# Nanobody mutations against a DNA polymerase subunit beta

The target is DNA polymerase subunit beta from Limnochorda pilosa.

Target sequence: MSDVTMAEHPLSDAILDALERYFRDRPEVSLAFLFGSTARGQARAGSDLDFAILIERDAVDGFDRSQMVWDLMHLCKREDVDLVLLNRASPLMTHRVVRDGYVLFARNTRVLAEFTIRAVQSYVDTRPLRELKHRRLHQRLAAGLRAGRGHPSPTPRTTTASFGNT

Starting nanobody, numbered sequentially along the chain: EVQLQASGGGLVQAGGSLRLSCAASRSTIFSMIVGWYRQAPGKQRELVASISRLGSADYPDSVKGRFAISRDNAENTVYLQMNSLKPEDTAVYYCNTLNVRPDPFWGQGTQVTVSS

Backbone model:
Amino acid sequence: MSDVTMAEHPLSDAILDALERYFRDRPEVSLAFLFGSTARGQARAGSDLDFAILIERDAVDGFDRSQMVWDLMHLCKREDVDLVLLNRASPLMTHRVVRDGYVLFARNTRVLAEFTIRAVQSYVDTRPLRELKHRRLHQRLAAGLRAGRGHPSPTPRTTTASFGNT
Amino acid sequence: EVQLQASGGGLVQAGGSLRLSCAASRSTIFSMIVGWYRQAPGKQRELVASISRLGSADYPDSVKGRFAISRDNAENTVYLQMNSLKPEDTAVYYCNTLNVRPDPFWGQGTQVTVSS
Repeated sequence: MSDVTMAEHPLSDAILDALERYFRDRPEVSLAFLFGSTARGQARAGSDLDFAILIERDAVDGFDRSQMVWDLMHLCKREDVDLVLLNRASPLMTHRVVRDGYVLFARNTRVLAEFTIRAVQSYVDTRPLRELKHRRLHQRLAAGLRAGRGHPSPTPRTTTASFGNT
Repeated sequence: EVQLQASGGGLVQAGGSLRLSCAASRSTIFSMIVGWYRQAPGKQRELVASISRLGSADYPDSVKGRFAISRDNAENTVYLQMNSLKPEDTAVYYCNTLNVRPDPFWGQGTQVTVSS
């Protein structure tokens, strides 16, 4: 059995070094990740290189995403690059990056720790709503199969209470 | 999956020093940002040092100036030099790739015990 998973990050050492220099030279970049099927060693021919970054709050409005995609394409010698800006990503997308991503760059340990806490908290805070939607879908499907047409199931009373910060 | 093995722990008196080692079975340690973590009983695991591919190191304030992380590419090993140890540094120490996963795989850690 091979326990070498070189496919977990298929980028060469030279490209990984260039990416670290690239992100470090941009003071607005706090974190950078490689994620998706490529990061998990499940890439197939034609798979995108999926990057995610977190930038400083005051840099978000002026951020030139297209320029960074162009730069990454050049550095990686690939045209199939995608870039997620974590500052604007959904809690679900952010959680996927946290779960599956490899850290390419972290400006310091504090930024990474704070981001991790916030990403997990945001995902947990939205879980009751996602589970409620799942239950309602099952109830509607069951009602539709029984009658041939749906009748709205009663909605559980007030399930939108936010999680506390405890 | 990359497997990193921490070693070098032990019992030391306050003010003493220990050097921990983190070794990989493959060359993947050169491809990754590596972190040292620790977990004391009843506390959450915390990152106490990181070293980038290019050798840039970072530390939280609690250990800055006392801990030094380094890497030796020829030996495929990352080290944590811990100086001026305090009883509060008592913990199981782990090395791993720098990650944010909610359920990462952790190998066996190495116990560091600092007596007063």

All structures here are computer-generated, and all binding effects are predicted from them rather than measured.

## Round 1: S52G, R53S, L98I, V100A

Q: How do paired mutations in CDR2 and CDR3 fare?

A: The variant scores far below the starting design, which remains the incumbent. Originally, S52 hydrogen-bonds to target E20, R53 forms salt bridges with target D13 and D17, and L98 and V100 both rest against target L112. The variant has no reliable pose. Losing both charge pairing and hydrophobic bulk may be responsible, though no mutation is isolated.

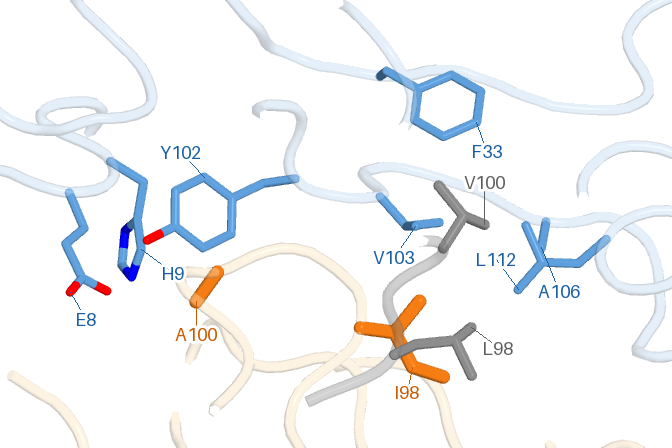
V100A and L98I laid onto the earlier pose near target F33 and L112, with old side chains gray, new ones orange and target residues blue. Only one of the repeated predictions is pictured each time, with dashes for its possible hydrogen bonds; the discussion ignores those that don't recur across predictions.

## Round 2: S27F, S50A, R53K, P102I

Q: What follows from mutating all three loops?

A: A large predicted loss. S27 has no steady contact, S50 grazes target T109, and P102 leans on target R99. Lysine keeps R53's charge but lacks the broad guanidinium group suited to target D13 and D17. No convincing pose emerges, so that explanation is tentative.

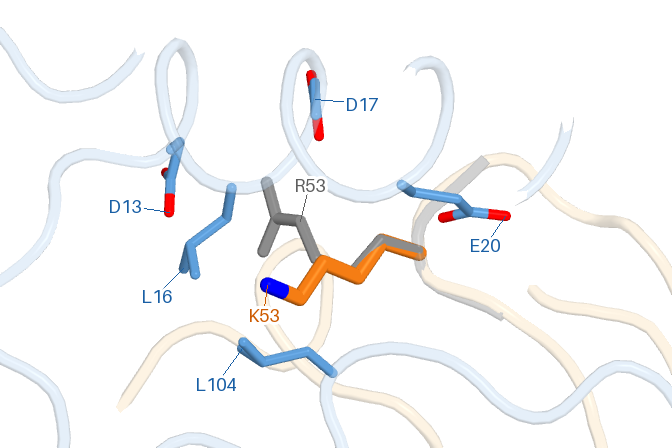
R53K laid onto the earlier pose beside target D13, D17 and E20.

## Round 3: R26A, Y59S, V100W, P102E

Q: Where does this set, including a tryptophan in CDR3, rank?

A: Far worse than the incumbent. Binder positions 26 and 59 have little contact before or after. V100 sits against target F33, V98, L112 and T116; in a shifted pose, W100 leaves F33 and L112 and reaches target R99 and V120. Binder E102 lacks proline's contact with target R99. Tryptophan may be too large for valine's site.

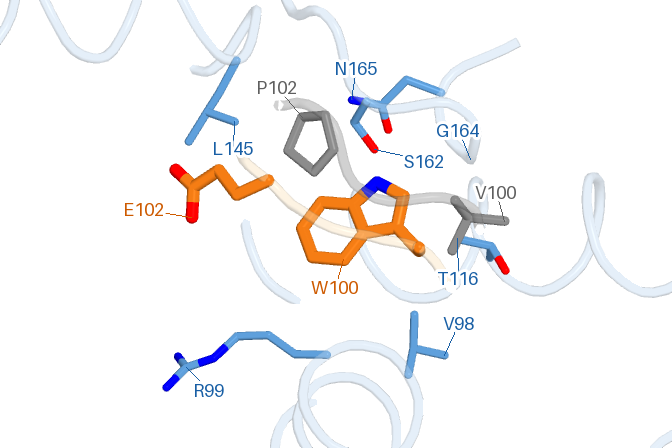
V100W and P102E near target V98, R99 and T116, with the old binder laid onto the new pose.

## Round 4: S31L, R101N

Q: What do leucine in CDR1 and asparagine in CDR3 bring?

A: The variant is expected to be a much weaker binder. L31 loses serine's hydrogen bond to target D13. R101 hydrogen-bonds to the backbone of target V98 and R99 and lies against the latter, whereas N101 only brushes it. The pose moves, and binder P102 also leaves target R99. Either mutation could contribute.

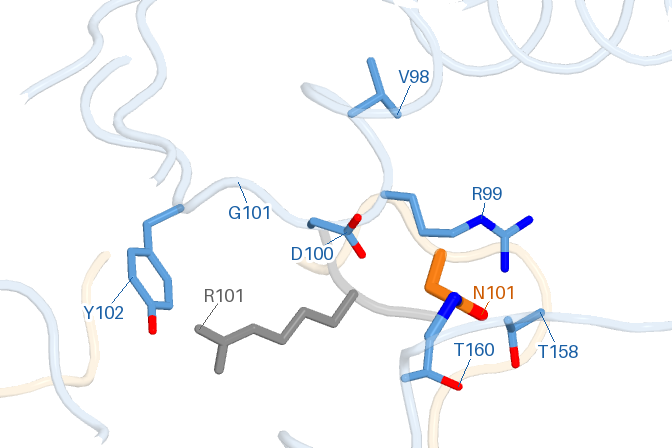
R101N beside target V98 and R99.

## Round 5: L54V

Q: How does valine compare with leucine in CDR2?

A: It scores far below the incumbent. L54 lies against target D17, E20 and R21, and its backbone hydrogen-bonds to E20. With valine, no dependable pose is found. The shorter, beta-branched side chain may fail to reach this helix or may distort the loop.

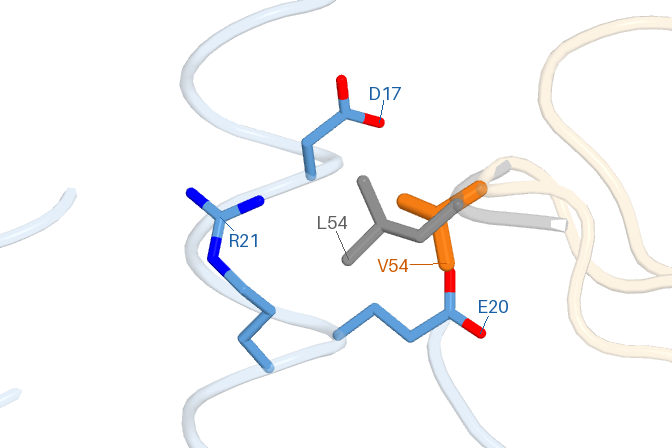
L54V beside target D17, E20 and R21.

## Round 6: L98Y, V100T

Q: What happens when two CDR3 residues gain hydroxyl groups?

A: The design ranks far worse. L98 and V100 cover the largely hydrophobic patch around target L112, while the variant cannot be placed with confidence. Tyrosine's bulk or threonine's polarity could suit that patch poorly.

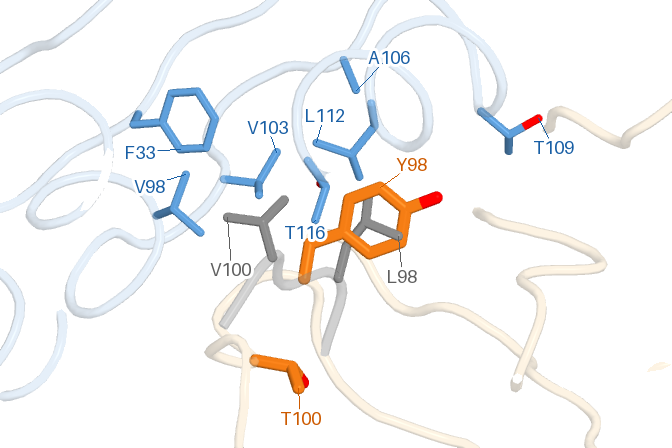
V100T and L98Y laid onto the earlier pose near target F33, V98 and L112.

## Round 7: S52T, Y59I

Q: What is the effect of two beta-branched residues in CDR2?

A: The predicted loss is large. S52 hydrogen-bonds to target E20, and Y59 only skims target T109. The variant's pose is uncertain. Threonine keeps the hydroxyl, but its methyl might crowd the loop; removing tyrosine could also matter.

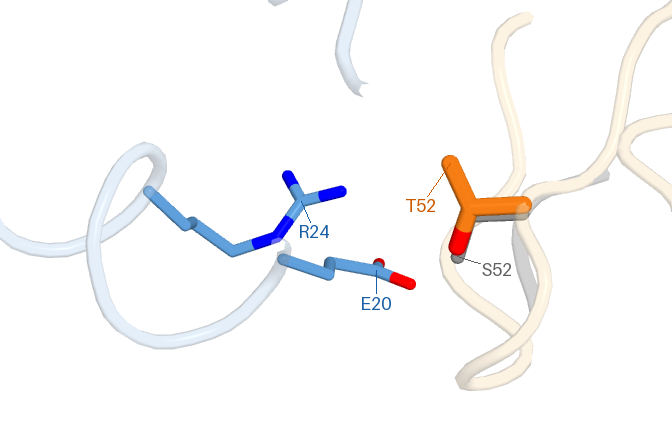
S52T laid onto the earlier pose near target E20 and R24.

## Round 8: R101V

Q: How does valine fare in place of this CDR3 arginine?

A: It ranks worse. V101 touches target V98 and R99 but loses arginine's hydrogen bonds to their backbone. The pose shifts, bringing binder N99 against target Y102. That extra packing apparently does not compensate.

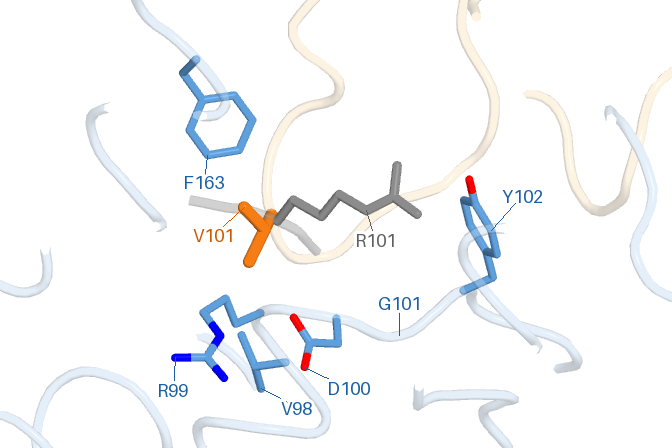
R101V beside target V98 and R99.

## Round 9: S27T, Y59I, L98M, R101T

Q: What do these mutations across the three loops yield?

A: An expected weaker binder. T27 and I59 make no steady contact. M98 keeps target L112 and adds T109, while T101 hydrogen-bonds to target V98's backbone but loses target R99. As the pose shifts, binder S50 and N99 gain contacts, but M32 leaves target Y102 and R53 loses some hold on target D13 and E20. The cost cannot be assigned to one mutation.

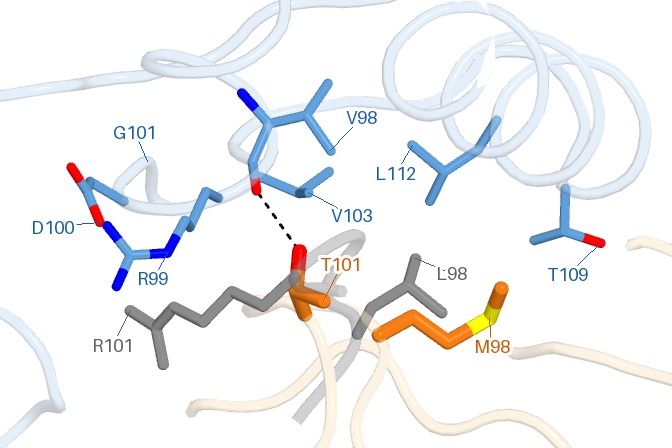
R101T and L98M near target V98, R99, T109 and L112.

## Round 10: M32G

Q: What does removing this CDR1 side chain do?

A: The design ranks about level with the incumbent and is not carried forward. Methionine's packing against target Y102 gives way to a hydrogen bond from glycine's backbone. The pose shifts, and binder V100 leaves target F33. These changes may roughly cancel.

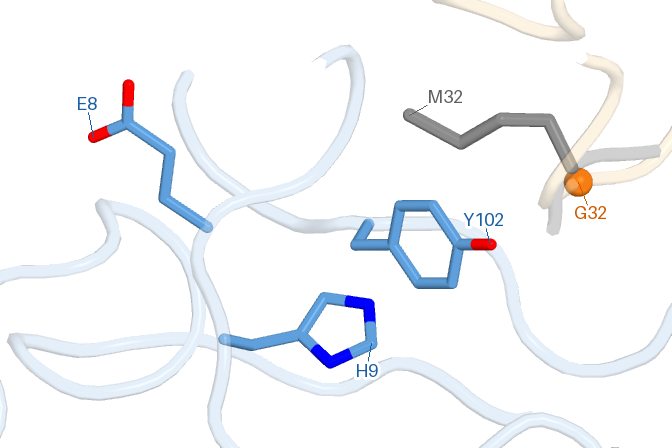
M32G near target H9 and Y102.

## Round 11: V100P

Q: How does proline do at this CDR3 position?

A: It scores about the same, so the incumbent stays. In a shifted pose, P100 keeps target F33 and V98, trading L112 and T116 for V103. Binder R101 and P102 lose some contact with target R99. Proline, compact and nonpolar like valine, seems to suit this patch comparably.

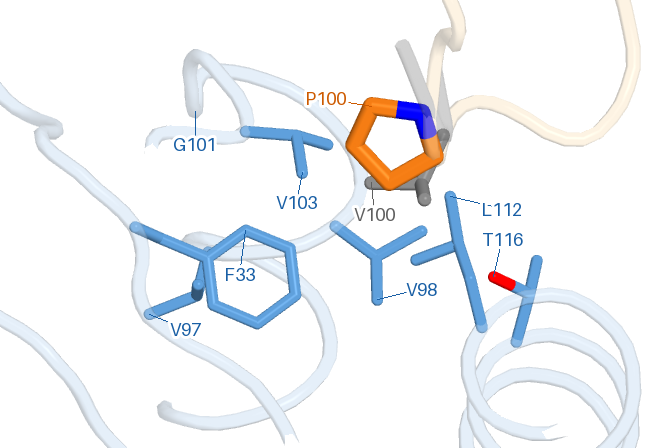
V100P near target F33, V98 and V103.

## Round 12: R101A

Q: And alanine in place of the CDR3 arginine?

A: It brings a predicted loss. A101 only grazes target V98 and R99, the hydrogen bonds disappear, and binder V100 leaves target F33 as the pose moves. Considering valine too, arginine's long side chain may help position CDR3.

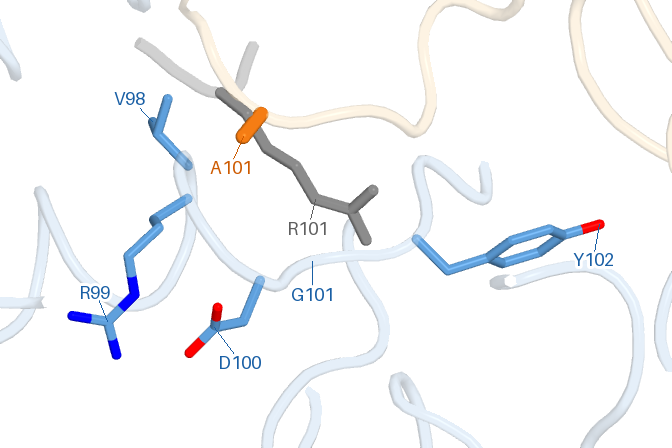
R101A beside target V98 and R99.

## Round 13: S56Y

Q: What comes of an aromatic residue in CDR2?

A: The variant scores above the incumbent and replaces it. Serine's hydrogen bond to target R24 becomes tyrosine packing against that arginine. The pose shifts, and binder P102 leaves target R99. The ring probably helps by offering a broader surface, perhaps with cation–pi attraction.

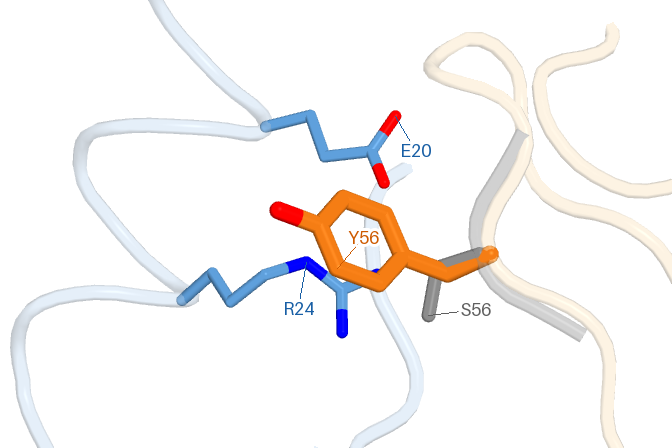
S56Y near target E20 and R24.

## Round 14: M32L, T97E, N99R, V100P

Q: How does this CDR1 and CDR3 set compare with the S56Y design?

A: It ranks better, and all four mutations are carried forward. Binder M32 and N99 only brush target V103 in the incumbent, and T97 has no steady contact. After a pose shift, L32 meets target H9 and Y102, and E97 also touches Y102. The binder's new R99 hydrogen-bonds to the backbone of target R99 and G101. P100 keeps target F33, V98 and L112 but loses T116. Fuller coverage around target Y102 may explain the predicted gain, which belongs to the set.

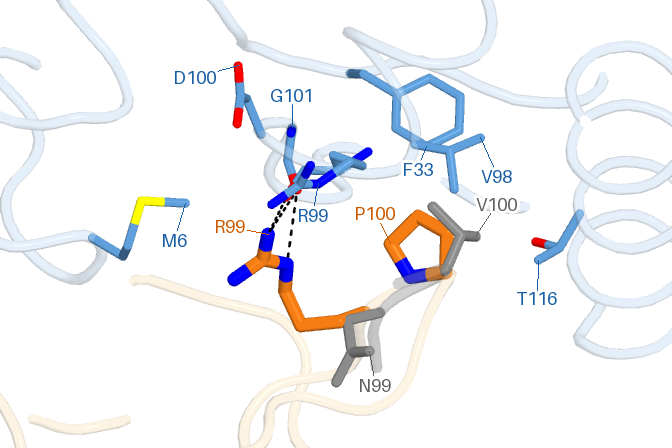
V100P and N99R near target F33, V98, R99 and G101.

## Round 15: S31L, D58E

Q: What does this CDR1 and CDR2 pair do to the new incumbent?

A: The variant is expected to be a stronger binder, and both mutations stay. S31 now only skims target D13 and L16, and L31 has no steady contact. E58 retains aspartate's packing on target N108 and T109 and its hydrogen bonds to T109. The mutated residues' contacts do not explain the result, but binder L32 newly reaches target L16 and L104, suggesting a better-seated CDR1. S31L also appears in round 4's predicted loss, so its partner mutation or background may matter.

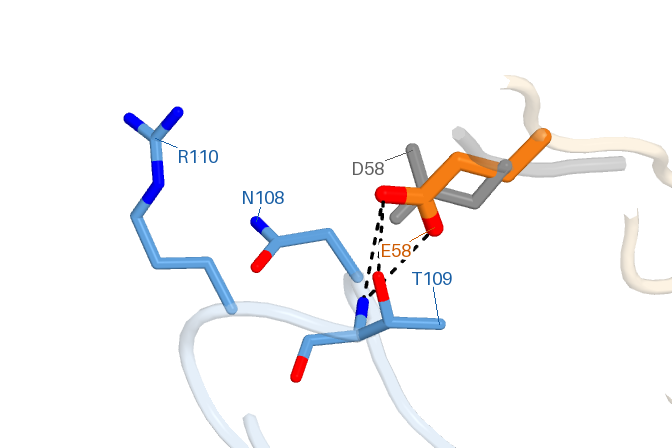
D58E beside target N108, T109 and R110.

## The final design

The best design overall carries S31L, M32L, S56Y, D58E, T97E, N99R and V100P. It ranks far better than the start, and its modelled interface is confident.

Final sequence: EVQLQASGGGLVQAGGSLRLSCAASRSTIFLLIVGWYRQAPGKQRELVASISRLGYAEYPDSVKGRFAISRDNAENTVYLQMNSLKPEDTAVYYCNELRPRPDPFWGQGTQVTVSS

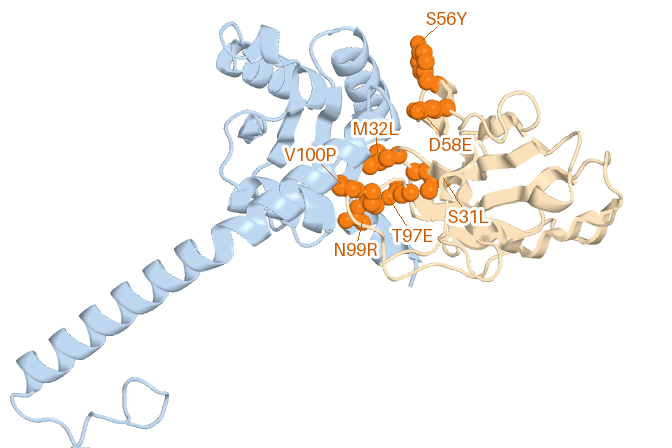
The final complex, with the target pale blue, the binder pale orange and side chains that differ from the start as orange spheres.

## What this target wants from a binder

Along the target helix spanning D13 to R24, the predictions favor a CDR2 with serine at 52 for hydrogen bonding, arginine at 53 for salt bridges, leucine at 54 for packing and tyrosine at 56 against target R24. Either acidic residue at binder position 58 hydrogen-bonds to target T109.

Around target F33, V98 and L112, they favor nonpolar side chains of modest size: leucine at 98 and valine or proline at 100. Binder F30, L32 and I33 cover the adjoining surface, including target L16 and Y102 through F105. Arginine at binder position 99 reaches the backbone of target G101, and arginine at 101 outranks both valine and alanine.

The predictions most clearly disfavor L54V, followed by those replacements of R101. Replacing binder S52, R53 or L98, or putting alanine, threonine or tryptophan at 100, also accompanies predicted losses, but only alongside other mutations, so those cautions are less certain.